Target, lysozyme 2 from Crassostrea virginica: SISDQCLRCICEVESGCRAIGCHWDVYSNSCGYFQIKQGYWTDCGSPGHSMESCADNYNCASGCVRSYMDHYIKYNGCADTCESYARMHNGGPNGCKSSHHHATDNYWRLVQAKGCS

Starting design, a 68-residue minibinder: MEKTAEELLEEFERSKERMDPNMLSIFMKPVGILRKALETGDEEDVEVFSRKLRERLELFEEVEAEAQ

The site spanned two regions of the target. On one side, binder K29, I33, D45, F49 and K52 met a patch containing target E14, H23, D25 and S30. On the other, binder N22, M23, I26, R56 and L59 lay against the helical surface formed by target H102, N106, R109 and L110, while binder glutamates paired with target R109 and K114. All structures and changes in binding described here were computed, and none was measured.

In step 1, grafting N22Y, K29T, R56F and L59W onto the starting design was predicted to loosen its grip greatly. In helix 2, binder N22 had hydrogen-bonded to target H102 and N106, and binder K29 to target S30. In helix 3, binder R56 and L59 had both rested on target L110. The variant could not be placed reliably, so the loss could not be traced to any one mutation.

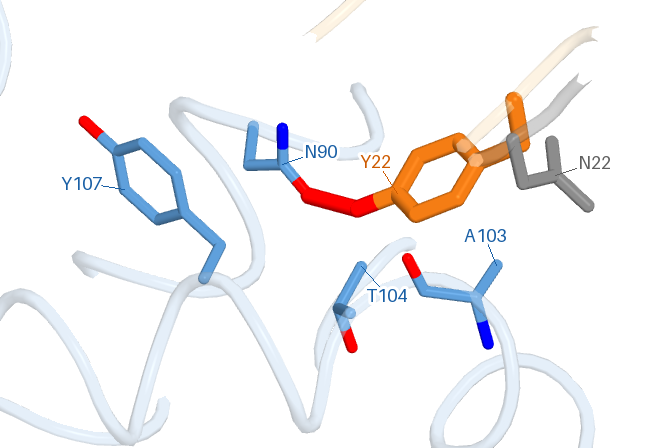
N22Y near target N90, A103, T104 and Y107, with the old binder overlaid on the new pose (old side chain gray, new orange, target residues blue). Dashes in these pictures mark polar contacts in a single prediction; the description keeps to bonds found in a majority of the models.

The model for step 2 suggested that D45S, E47D, R51Y and L59N, all in helix 3, weakened binding sharply. Binder D45 had hydrogen-bonded to target H23, binder E47 and R51 had been near target R18, and binder L59 had lain against target N106, R109 and L110. Losing that hydrophobic leucine may have contributed, but again no dependable pose emerged.

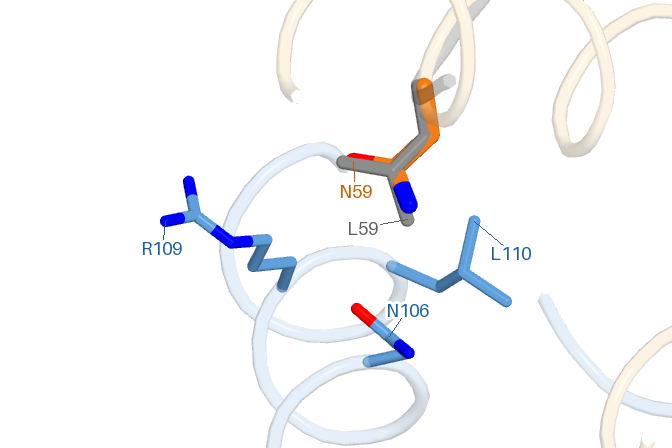
L59N beside target N106, R109 and L110.

Step 3 tested K52F alone, and predicted affinity increased greatly. The helix 3 lysine had touched target E14 and hydrogen-bonded to its backbone, whereas the phenylalanine spread across target V13, E14, S15 and G16. Binder D45 traded its hydrogen bond to target H23 for a salt bridge with target R18, and binder I26 reached target L110. A nonpolar side chain apparently suited this helix-to-loop junction better than a charged one. The variant became the running best.

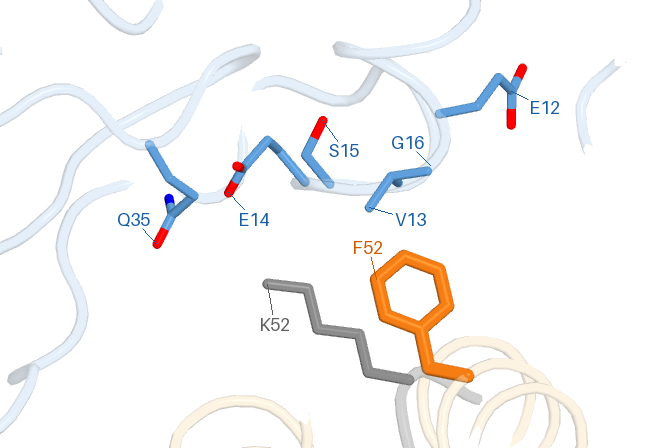
K52F beside target E12 to G16 and Q35.

Following K29T, R51D, L59T and V63N in step 4, the binder was expected to bind far less tightly than the running best. Binder T29 kept a hydrogen bond to target Q35, R51D removed a positive charge near target K114, and binder N63 met target N106. Binder T59 touched the same residues as leucine, though with a smaller, more polar side chain. Binder N22 lost its bond to the target H102 backbone and binder M23 left target N106, suggesting an unfavorable shift of helix 2.

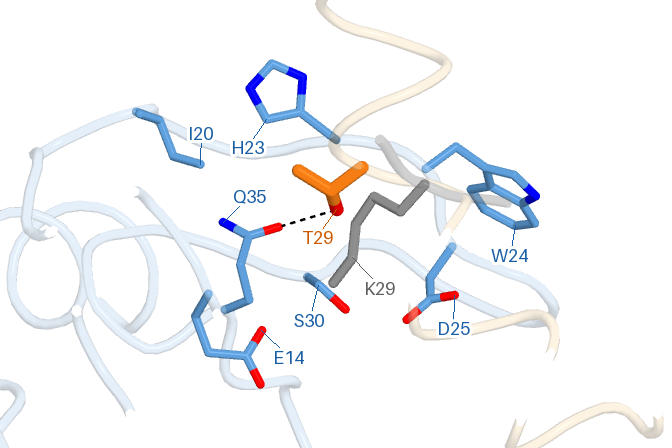
K29T among target E14, H23, D25, S30 and Q35.

Computed binding strength for the E62Y variant, step 5, seemed about level with the running best. The helix 3 glutamate had formed a salt bridge with target R109, which the tyrosine only grazed. That bridge was perhaps dispensable, or offset by gains such as a restored backbone hydrogen bond from binder N22 to target N106. The mutation was not kept.

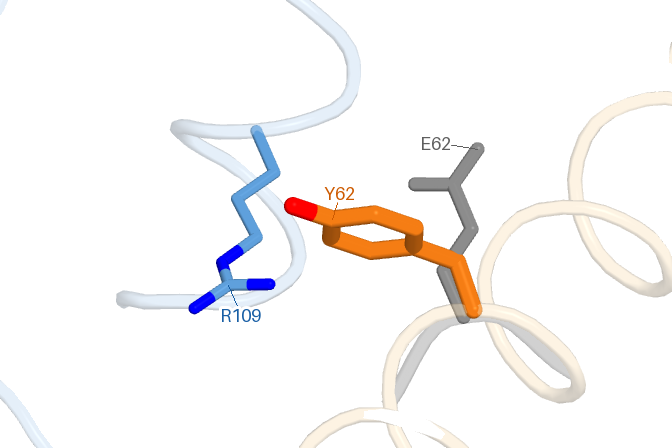
E62Y beside target R109.

Adding N22Y and V63W to the running best in step 6 loosened its predicted grip. Binder Y22 still hydrogen-bonded to target H102, but no longer to its backbone. Binder W63 bonded to target N106, which valine had only brushed, while neighboring binder E62 lost its salt bridge with target R109. The new contacts apparently did not repay those lost.

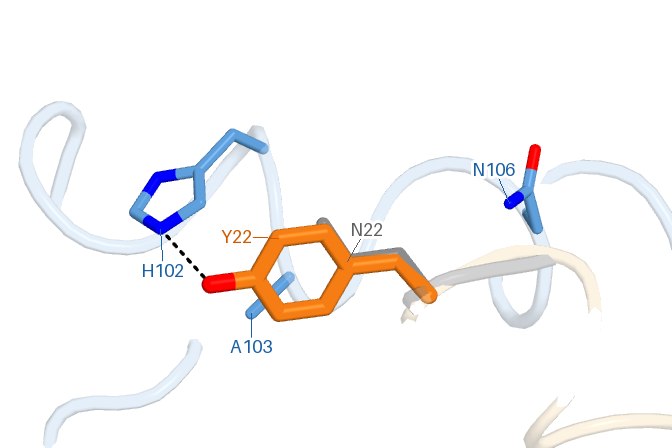
N22Y beside target H102, A103 and N106.

The modeled complex in step 7 suggested that E17D and I26V tightened binding slightly. Binder position 17, in helix 1, made no lasting target contact in either form. In helix 2, valine retained the isoleucine's contacts with target N106 and L110 and added Y107, making I26V the likelier contributor, although it was not isolated. Both mutations were carried forward.

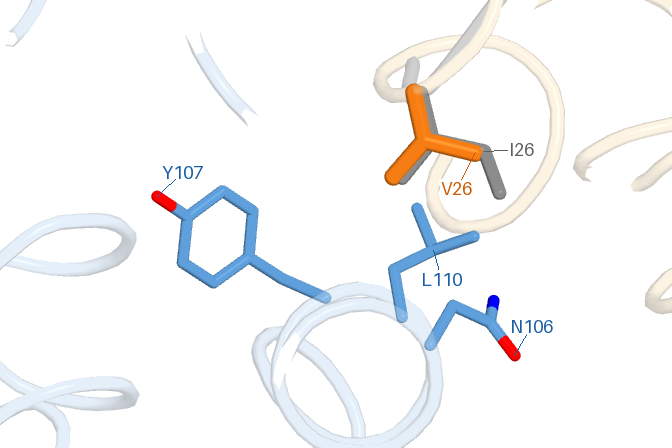
I26V beside target N106, Y107 and L110.

Step 8 combined I33Q, E44Q, F49V and V63W, and predicted affinity fell steeply. Binder I33 had leaned on target H23, binder E44 had formed a salt bridge with target R18, and binder F49 had skimmed target R18 and I20. None of their replacements held a contact. The binder adopted a different pose, with its W63 against target Y72, Y75, N76, P93 and N94, possibly because its hold around target R18 and H23 had weakened.

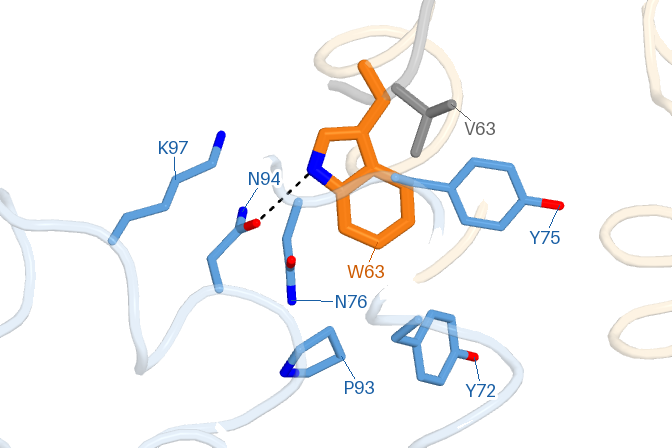
V63W near target Y72, Y75, N76, P93 and N94, with the old binder overlaid on the new pose.

After S50A in step 9, the binder was expected to bind about as tightly as the running best. Neither serine nor alanine at this helix 3 position engaged the target, and the running best was unchanged.

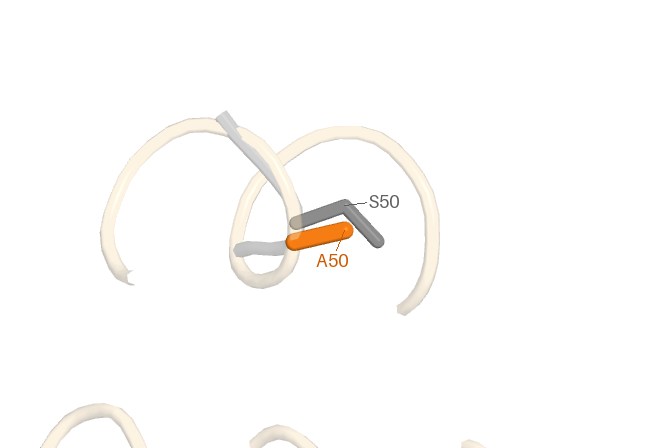
S50A, with no target residue near enough to draw.

In step 10, modeled binding strength for the E39A, E47R, S50A and F52L variant seemed higher than for the running best. Binder positions 39, 47 and 50 had no persistent target contacts before or after. Binder L52 only lightly touched the stretch that phenylalanine had covered, but binder F49 now settled against target S15 and I20, and binder K36 against target H23. Binder K29 lost its polar links to target D25 and Q35. The smaller leucine may have let its neighbors approach, although its effect was not separated from the others. All four mutations were carried forward.

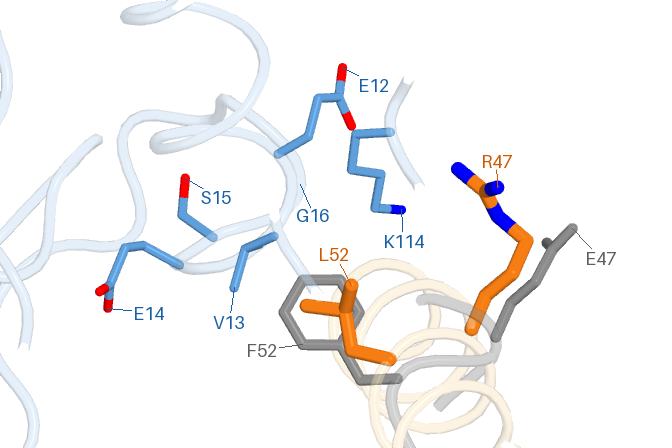
F52L and E47R, shown with target E12 to G16 and K114.

Introducing D17E and N22D in step 11 left the predicted grip essentially unchanged. Binder position 17 remained out of contact. Binder D22 lacked the asparagine's hydrogen bonds but stayed against target H102 and A103, suggesting that compact size mattered more here than those particular bonds. Neither mutation was kept.

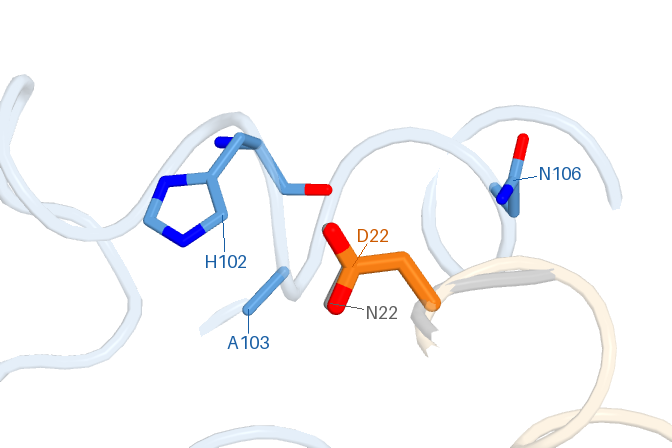
N22D beside target H102, A103 and N106.

The model for step 12 suggested that S15D, V26I, M28K and E61A made little difference to binding, and they were not adopted. Binder positions 15, 28 and 61 lay outside the interface. Binder I26 touched target N106, Y107 and L110 just as valine had, so either branched side chain appeared acceptable.

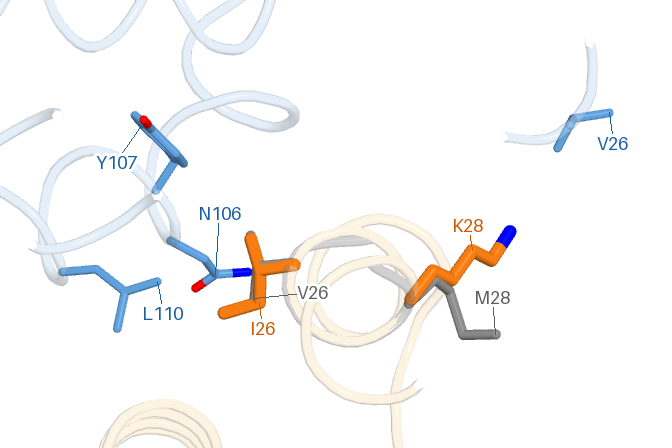
Binder V26I and M28K, shown with the target's own V26, N106, Y107 and L110.

Step 13 paired M23F with V63I, and computed affinity dropped far below that of the running best. The mutated residues' own contacts did not explain this: binder F23 still met target N106, and binder I63 remained peripheral. However, binder N22 lost both hydrogen bonds and binder V26 lost contact with target N106, so the rigid ring may have displaced this part of helix 2.

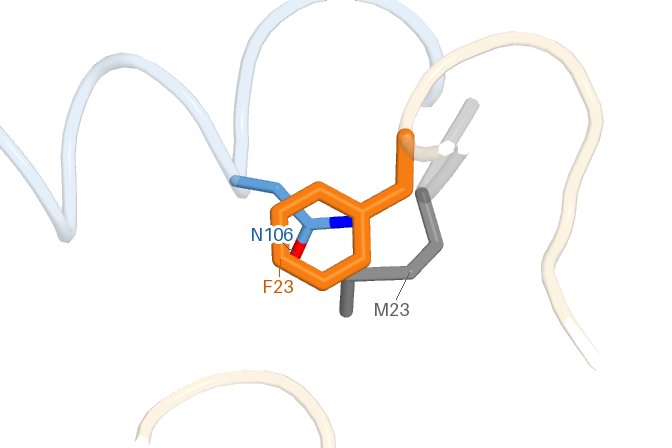
M23F beside target N106.

Following L59M and E66D in step 14, the binder was predicted to hold the target about as tightly as the running best. Methionine preserved the leucine's packing against target N106, R109 and L110, consistent with a need for a medium-sized hydrophobic residue. The shorter binder D66 lost the salt bridge to target R109, while binder V63 gained contact with that arginine. The pair was not retained.

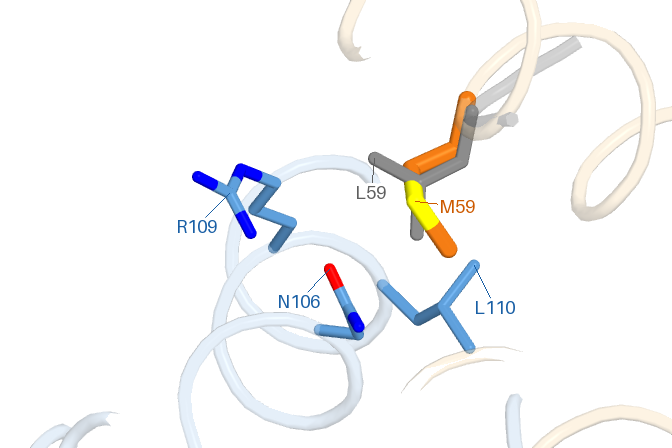
L59M beside target N106, R109 and L110.

Predicted binding strength for the N22F and L52Y variant, step 15, was far lower than for the running best. Binder F22 touched target H102 and A103 without the asparagine's hydrogen bonds. Binder Y52 bonded to the backbone of target E12 and G16, which leucine had only grazed, but packing was lost at target R18, H23 and Y107. Either ring could have disturbed the fit.

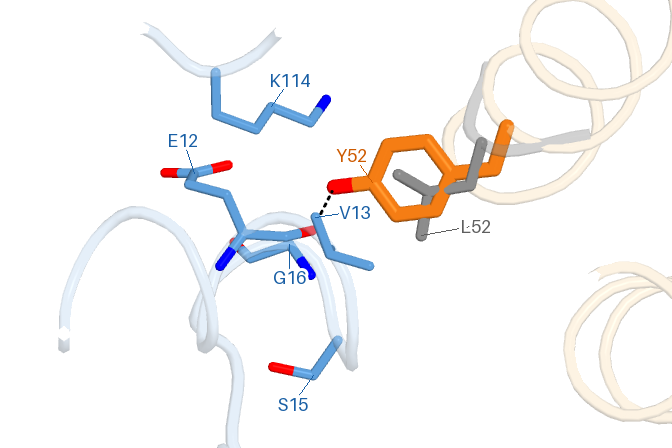
L52Y beside target E12, V13, S15, G16 and K114.

The best design overall came from step 10. It differed from the start by E17D, I26V, E39A, E47R, S50A and K52L, and was predicted to bind far better, through a confidently modeled interface.

Final design: MEKTAEELLEEFERSKDRMDPNMLSVFMKPVGILRKALATGDEEDVRVFARLLRERLELFEEVEAEAQ

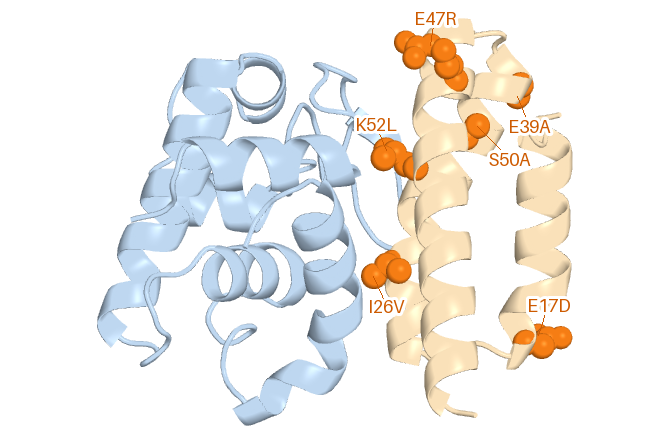
The final complex, with the target pale blue, the binder pale orange and side chains that differ from the start as orange spheres.

The predictions favored a nonpolar residue at binder position 52, facing target V13 to G16. Phenylalanine gave the only gain traceable to a single mutation, and leucine served in the best design. Against the target surface from H102 to L110, they favored compact asparagine or aspartate at binder position 22, methionine at 23, valine or isoleucine at 26, and leucine or methionine at 59. The best design also held target H23 with binder I33 and K36, target S15 and I20 with binder F49, and target R18, R109 and K114 with acidic side chains, although either salt bridge to R109 appeared expendable.

The predictions disfavored variants with aromatic residues at binder positions 22 or 23, tryptophan at 59 or 63, small polar residues at 59, or simultaneous replacement of I33, E44 and F49. Each of these came with other mutations, so they remained cautions rather than isolated effects.